# Fitting a minibinder to a peptidase S14

The target, a peptidase S14 from Alphaproteobacteria (possibly a single domain of it): MVVELSTLGGDPEVARMMGEDIRFHSELSAERRFVFLGKAAIYSAGATFMSFFARGNRYLTRGTRLMIHERKLCKTLEINGPLTTCIASVKATLHEIEHSIAIQNEGFENLIAGSSVTMDEVLRRAPENWYLEAQEAKTLGLIEGVI

The starting binder, 70 residues long: GVRRTLRRYARAIRRAYRRGDYEGAFRLLNEALMYIYDNVSPEDRRRITLRLAWGEDDDDDDFDFSITMR

Structure prediction before any mutation:
């Protein structure tokens, strides 16, 4: 079964939810083979979605660009109330950030598994927005082929 | 038939996502994949394509989903 995607980004949690459906079903039976085909752009959450496919089943069309970037948190924190409540609020926000980093790192590990890209490299380049041509992605081993 | 059922799933997934019901869209995708496994032969599954497109922003109308069988 082929799954075609084109995206300039999107919600990373939706990408993870849909990616988990793909992975879950692919693991239930060897007969459920899912091939990822990225077209035009696979940015941000699109790269996250692609990471749920086996590396050997990932393809990009010749003109497609891949972009990997660090997850962004946009949150306004109001410190208003008793002092112990203020501390709890700050700690809750810290725990949310730590949890988001852990999820991001898991996604990066899934993305780079079987490639020549190291976690150190992806963590260094993602904050700057890491754009890759389809052939570069193939050469690094992030995808199986270019069509 | 199978093609009609797949189109109904694709419409339902698209509608759920566009109204912000992401858990519903996730559940419907799982149901569609289960339906395919239970009702489509391994040979015919190679003819099925899931097409997804979504935009950068929160505009749910930019989400598109289709299931086709060649």
């Amino acid at each position: 079964m082929v799954v075609e995607l084109s995206t300039l980004g999107g919600d990373p949690e939706v990408a993870r939810m849909m990616g988990e459906d793909i992975r879950f079903h692919s693991e239930l039976s060897a007969e459920r083979r899912f091939v990822f085909l990225g077209k035009a752009a696979i940015y941000s959450a699109g790269a996250t979605f692609m990471s749920f496919f086996a590396r050997g089943n990932r393809y990009l069309t010749r003109g497609t660009r891949l972009m990997i970037h660090e997850r962004k948190l946009c949150k306004t924190l109001e410190i208003n109330g008793p002092l112990t409540t203020c501390i709890a609020s700050v700690k809750a926000t810290l725990h949310e950030i730590e949890h988001s980093i852990a999820i991001q790192n898991e996604g990066f590990e899934n993305l780079i598994a079987g490639s020549s890209v190291t976690m150190d490299e992806v963590l260094r380049r993602a904050p700057e927005n890491w754009y890759l041509e389809a052939q570069e992605a193939k050469t690094l081993g992030l995808i199986e082929g270019v069509i | 038939g199978v093609r009609r059922t797949l189109r109904r799933y694709a419409r339902a997934i698209r509608r759920a996502y566009r109204r912000g019901d992401y858990e519903g869209a996730f559940r419907l995708l799982n149901e569609a994949l289960m339906y395919i496994y239970d009702n489509v032969s391994p040979e015919d599954r190679r003819r099925i394509t899931l097409r997804l497109a979504w935009g950068e922003d929160d505009d749910d109308d930019d989400f598109d989903f289709s299931i086709t069988m060649r």

The binder's strand pairs with the target's N-terminal strand through backbone hydrogen bonds to Val2, Glu4 and Ser6. Alongside, the binder's second helix lies against a target helix bearing Met17, Met18, Asp21 and His25. All structures and outcomes here are computed, so they are plausible but untested by experiment. Each variant is built on, and compared with, the baseline: the best design so far.

## The second helix, the strand and the loop beyond

Binder Glu56, in the loop after the strand, rests against target Leu8. What happens when E56Q removes its charge?

Result: Predicted affinity is essentially unchanged. Gln56 keeps the Leu8 contact, which apparently needs no charge.

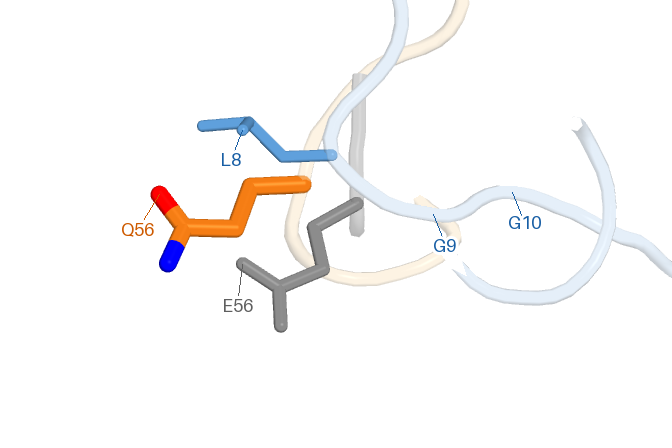
E56Q near target Leu8, Gly9 and Gly10, with the old side chain gray, the new one orange and target residues blue. Here and below, any dashes link polar atoms that lie close in one sampled model; some don't hold up in repeat predictions, and the text doesn't count them.

In the second helix, binder Leu29 packs against target Met18 and Asp21. How does an aromatic ring fare there, in L29F?

Result: The variant ranks higher and becomes the baseline. Phe29 keeps the same partners, while binder Phe26 and Leu52 now reach Met18 and binder Phe63 leaves it. The larger ring probably improves the packing around this methionine.

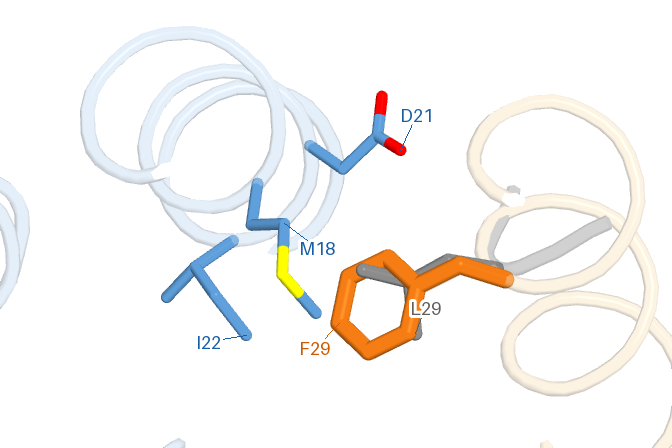
L29F with target Met18, Asp21 and Ile22.

Binder Ala53, on the strand, only grazes target Leu5 and Ser6. What does A53Q do?

Result: The ranking hardly moves. Gln53 is just as marginal a contact, suggesting that this side chain points away from the target.

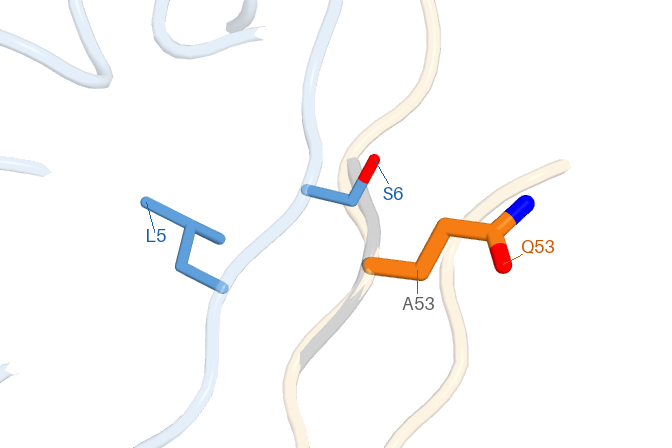
A53Q beside target Leu5 and Ser6.

Binder Asp58 sits in the loop, near the like charge of target Asp11. Does D58G matter?

Result: The calculation shows no real preference. Gly58 makes no lasting contact, and any repulsion it relieves was probably weak.

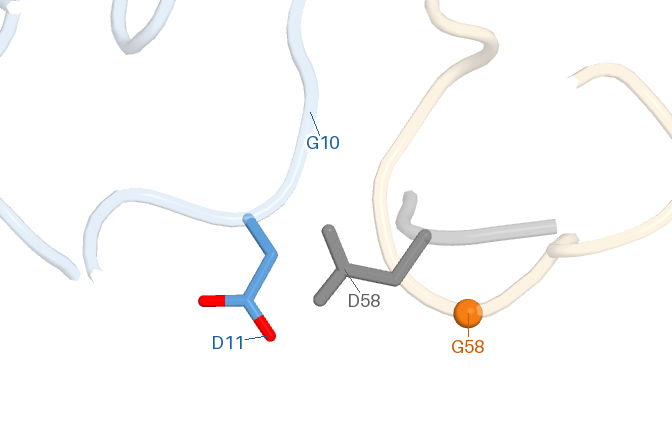
D58G near target Gly10 and Asp11.

Binder Phe29 touches target Met18 and Asp21, while binder Leu52 touches Met18 and Phe49 and pairs its backbone with Glu4 and Ser6. What if F29L/L52F moves the ring from helix to strand?

Result: The variant ranks about level, so Phe29 and Leu52 stay. Leu29 has the same partners, and Phe52 keeps the pairing while contacting target Val3 and Phe49. The new ring may offset the lost one, though L52F is not tested alone.

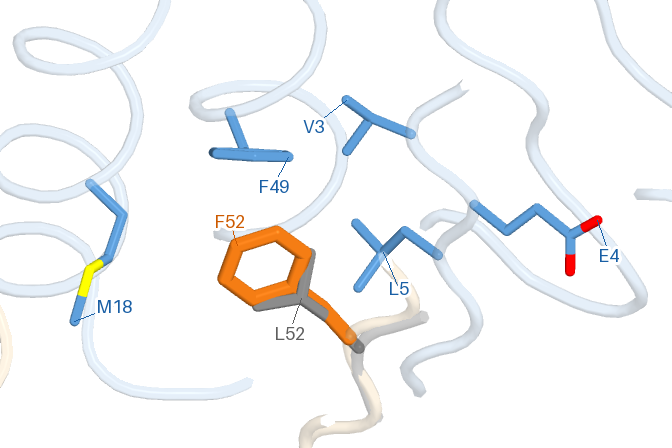
L52F among target Val3, Glu4, Leu5, Met18 and Phe49.

## Around the target's N-terminus

Binder Ile36, in the second helix, touches target Met1. Binder Leu50 packs against Met1 and Val3, its strand backbone bonded to Val2 and Glu4. How does I36V/L50E compare?

Result: It is strongly disfavored by the calculation, which cannot place the binder reliably. Putting a carboxylate against nonpolar Met1 and Val3 is a plausible cause, but the shorter Val36 may contribute.

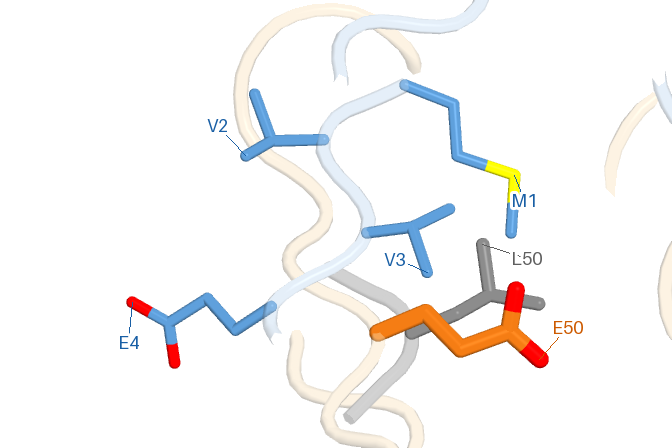
L50E with target Met1, Val2, Val3 and Glu4.

Binder Arg45, in the loop before the strand, only brushes target Met1 and Glu31. What follows from R45W?

Result: Predicted affinity rises sharply, and Trp45 joins the baseline. It packs against target Met1, Arg32 and Phe34, makes a backbone hydrogen bond with Met1, and hydrogen-bonds to the backbone of Arg33. Binder Tyr37 also gains a bond to the target's Leu28 backbone. The broad indole, which can both bury surface and donate a hydrogen bond, likely anchors this end of the interface.

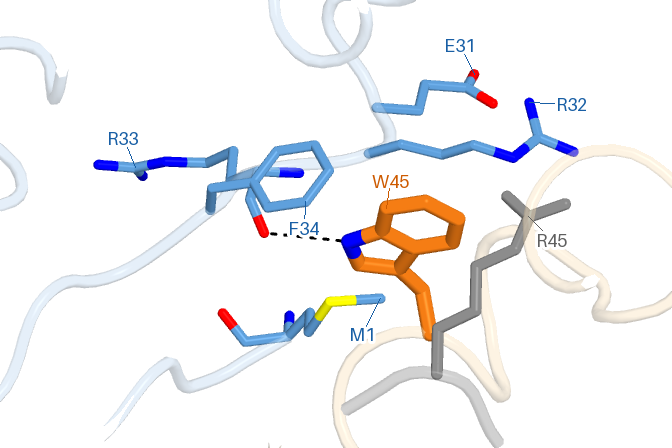
R45W with target Met1, Glu31, Arg32, Arg33 and Phe34.

On the strand, binder Ile48 lies against target Met1 and pairs with Val2, and binder Arg51 forms a salt bridge with target Glu4. What is the effect of I48R/R51H?

Result: The pair ranks far lower. Arg48 keeps the contacts but brings a charge beside Met1, and His51 offers Glu4 a hydrogen bond in place of the salt bridge. Either replacement, or both, could be responsible.

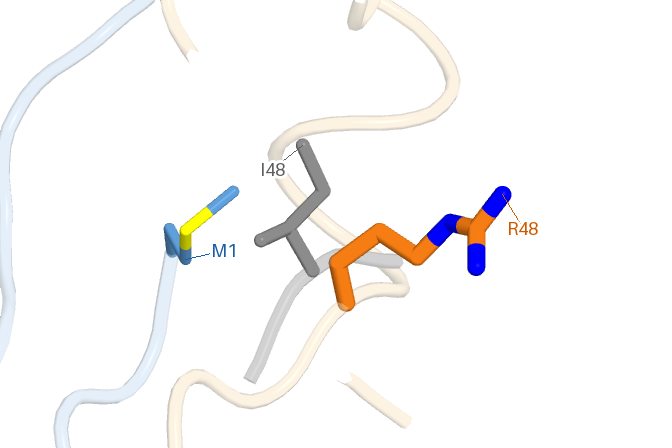
I48R beside target Met1.

Binder Thr49, also on the strand, touches target Glu4. What does the calculation make of T49D?

Result: The replacement is predicted to weaken binding. Asp49 sets a negative charge next to Glu4, and strand pairing probably leaves the two little room to separate.

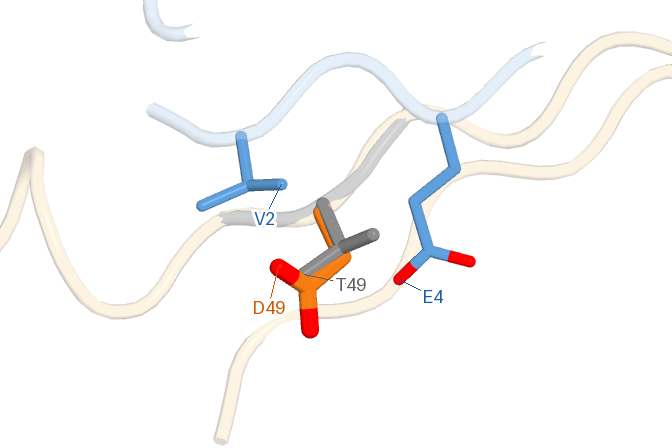
T49D near target Val2 and Glu4.

## Along the target helix

In the second helix, binder Phe26 contacts target Val14, Met17 and Met18. Across from it, binder Leu52 contacts target Met18 and Phe49. Where does F26L/L52I rank?

Result: It ranks higher, and both replacements are carried forward. Leu26 keeps the methionines and gives up Val14, while Ile52 trades Met18 for Leu5 and preserves the strand pairing. The nonpolar surfaces may fit better, but this variant alone cannot assign the credit.

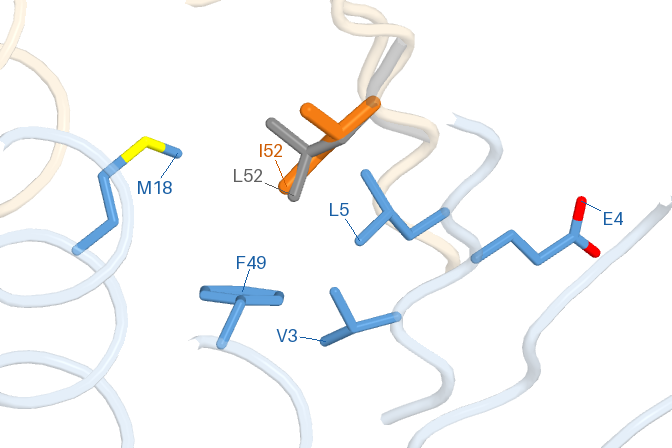
L52I among target Val3, Glu4, Leu5, Met18 and Phe49.

Binder Leu26 now lies against target Met17 and Met18. What about L26Y?

Result: Predicted affinity falls. Tyr26 hydrogen-bonds to target Asp21 and keeps Met17, but loses Met18. An exposed hydrogen bond competes with water and may not repay the lost packing.

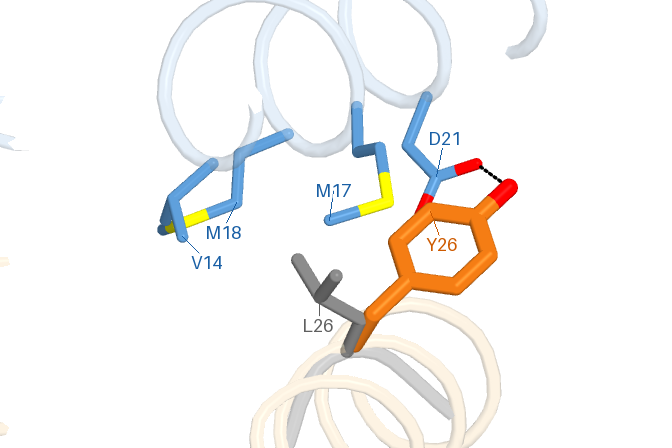
L26Y with target Val14, Met17, Met18 and Asp21.

One helical turn along, binder Asn30 touches target Asp21 and hydrogen-bonds to His25. How does N30D fare?

Result: The calculation is indifferent, and Asn30 stays. Asp30 keeps the His25 bond, which may balance the like charge of Asp21. Nearby charges evidently do not always carry a penalty.

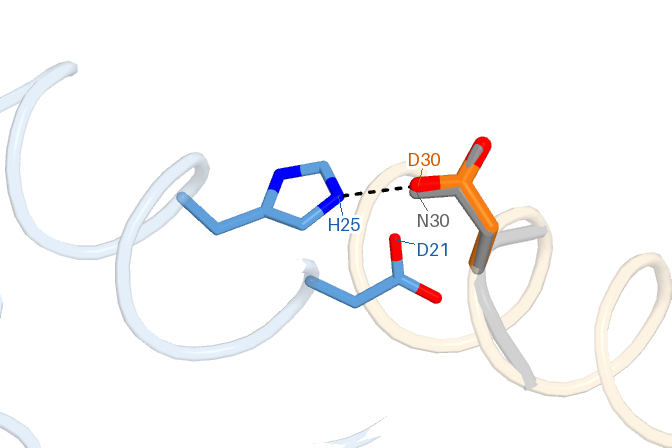
N30D with target Asp21 and His25.

## The strand's far end and its loop

Binder Ala53 scarcely reaches target Ser6. Does the nonpolar replacement A53L make a difference?

Result: No appreciable change is computed. Leu53 does pack against Ser6, but covering a small polar residue probably earns little.

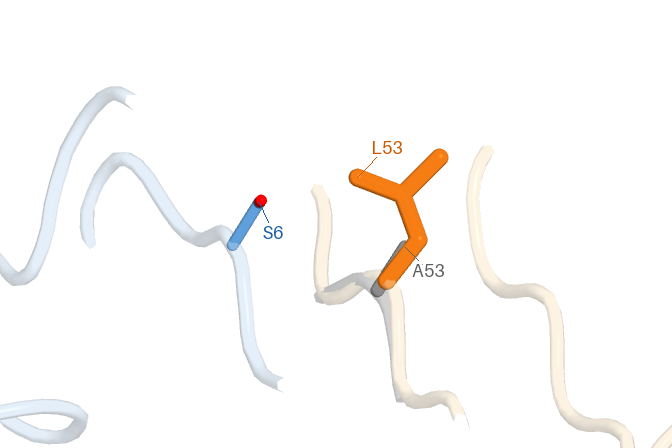
A53L beside target Ser6.

Binder Ile52 contacts target Leu5 and Phe49. What happens when I52L restores the original residue?

Result: The two rank about equally, and Ile52 is retained. Leu52 keeps Phe49 and the backbone bonds, without Leu5. Since Leu26 is still present, this suggests that F26L supplied most of the earlier pair's gain.

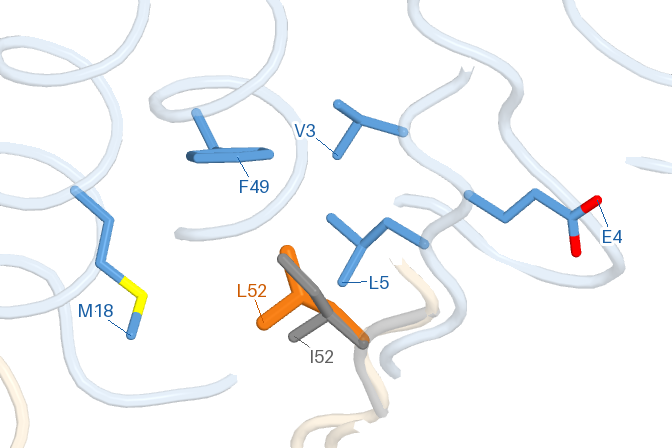
I52L among target Val3, Glu4, Leu5, Met18 and Phe49.

Binder Glu56 still rests on target Leu8. What comes of reversing its charge with E56R?

Result: Predicted affinity holds steady. Arg56 only skims target Leu8 and Gly10, so neither charge nor close contact seems important here.

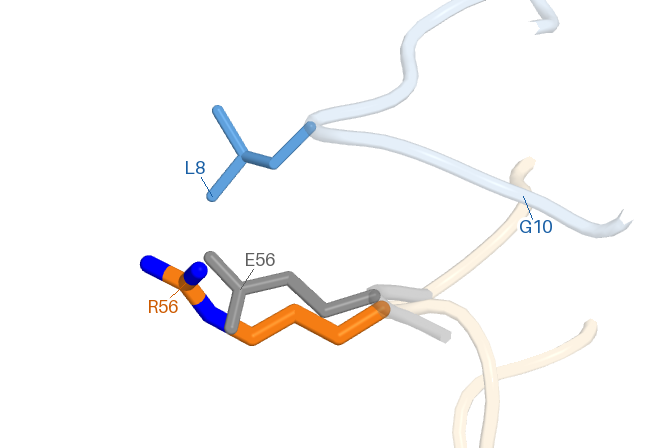
E56R near target Leu8 and Gly10.

Binder Asp58 has no stable partner in this baseline. What does D58I change?

Result: The rank stays much the same. Ile58 finds no partner either, consistent with a loose loop position.

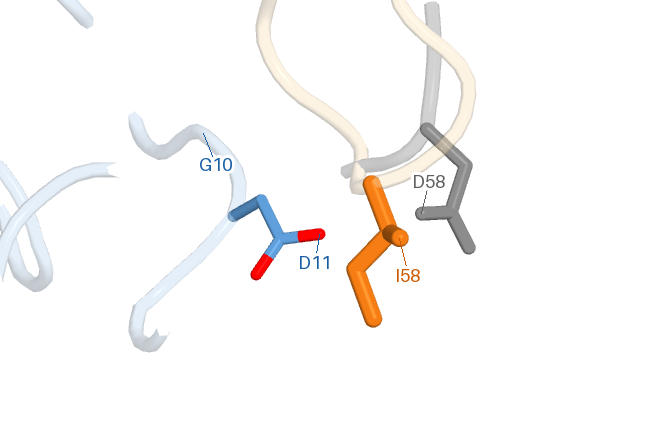
D58I near target Gly10 and Asp11.

## Where strand and helix meet the target

Binder Ile52 sits against target Leu5 and Phe49, with backbone bonds to Glu4 and Ser6. How is I52E received?

Result: It is computed to be highly unfavorable. Glu52 retains the backbone bonds but loses the packing. Leucine, isoleucine and, in a paired variant, phenylalanine are all accommodated, so the likely problem is a charge in a nonpolar spot.

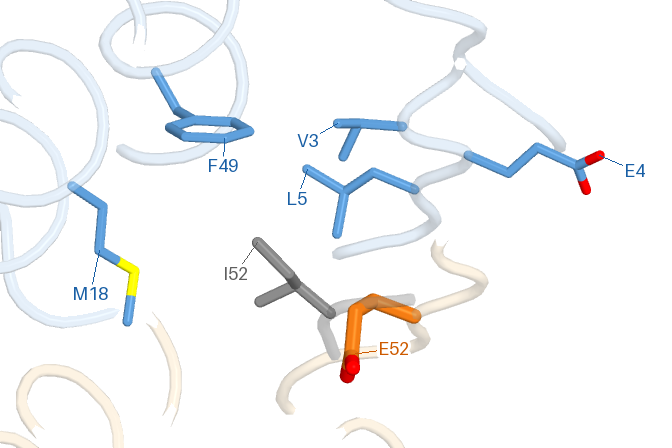
I52E among target Val3, Glu4, Leu5, Met18 and Phe49.

Binder Leu33, in the second helix, contacts target Asp21, His25 and Phe34. What is the consequence of L33A?

Result: Predicted affinity falls steeply. Ala33 reaches only His25, probably leaving a cavity where leucine spanned the target's helix and strand.

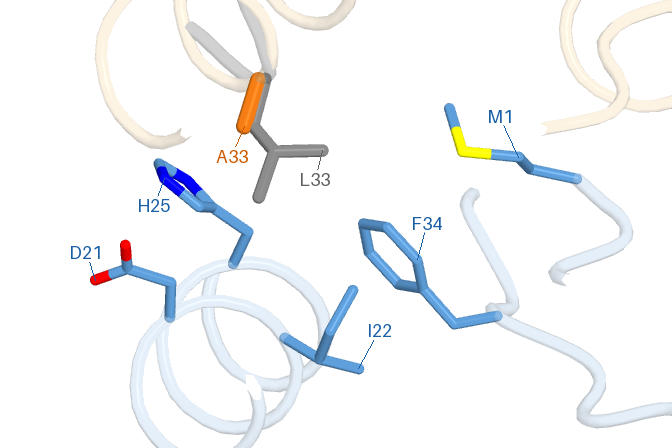
L33A with target Met1, Asp21, Ile22, His25 and Phe34.

## What the target wants

The best design carries F26L/L29F/R45W/L52I and ranks far higher than the start.

Its sequence: GVRRTLRRYARAIRRAYRRGDYEGALRLFNEALMYIYDNVSPEDWRRITLRIAWGEDDDDDDFDFSITMR

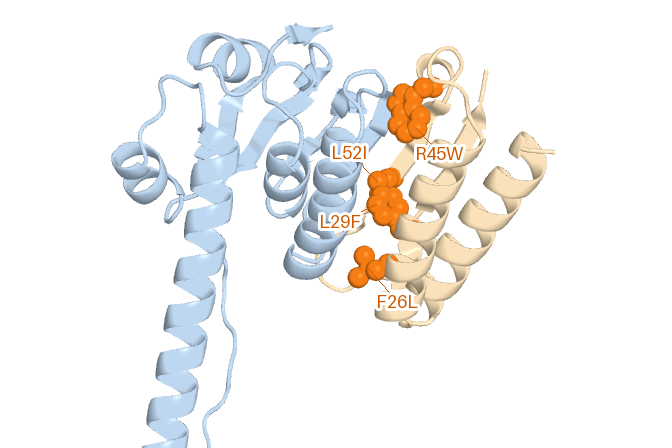
The whole final complex, with the target pale blue, the binder pale orange and side chains that differ from the start as orange spheres.

The predictions favor a binder strand paired with the target's N-terminal strand and backed by nonpolar packing. Tryptophan at binder position 45, against target Met1, Arg32 and Phe34, brings the largest gain. On the helix, they favor leucine at 26 against the target's Met17 and Met18, phenylalanine at 29 over Met18 and Ile22, and leucine at 33 reaching Phe34. Position 52 suits isoleucine or leucine beside target Phe49.

Paired replacements suggest, less directly, keeping binder Ile36, Ile48 and Leu50 around target Met1 and the Arg51 salt bridge to target Glu4. Binder Trp54 is extensively packed but never varied, while positions 30, 53, 56 and 58 tolerate the replacements tried.

The calculation disfavors a carboxylate at binder position 52, an acid at 49 next to target Glu4, tyrosine at 26 and shrinking Leu33 to alanine.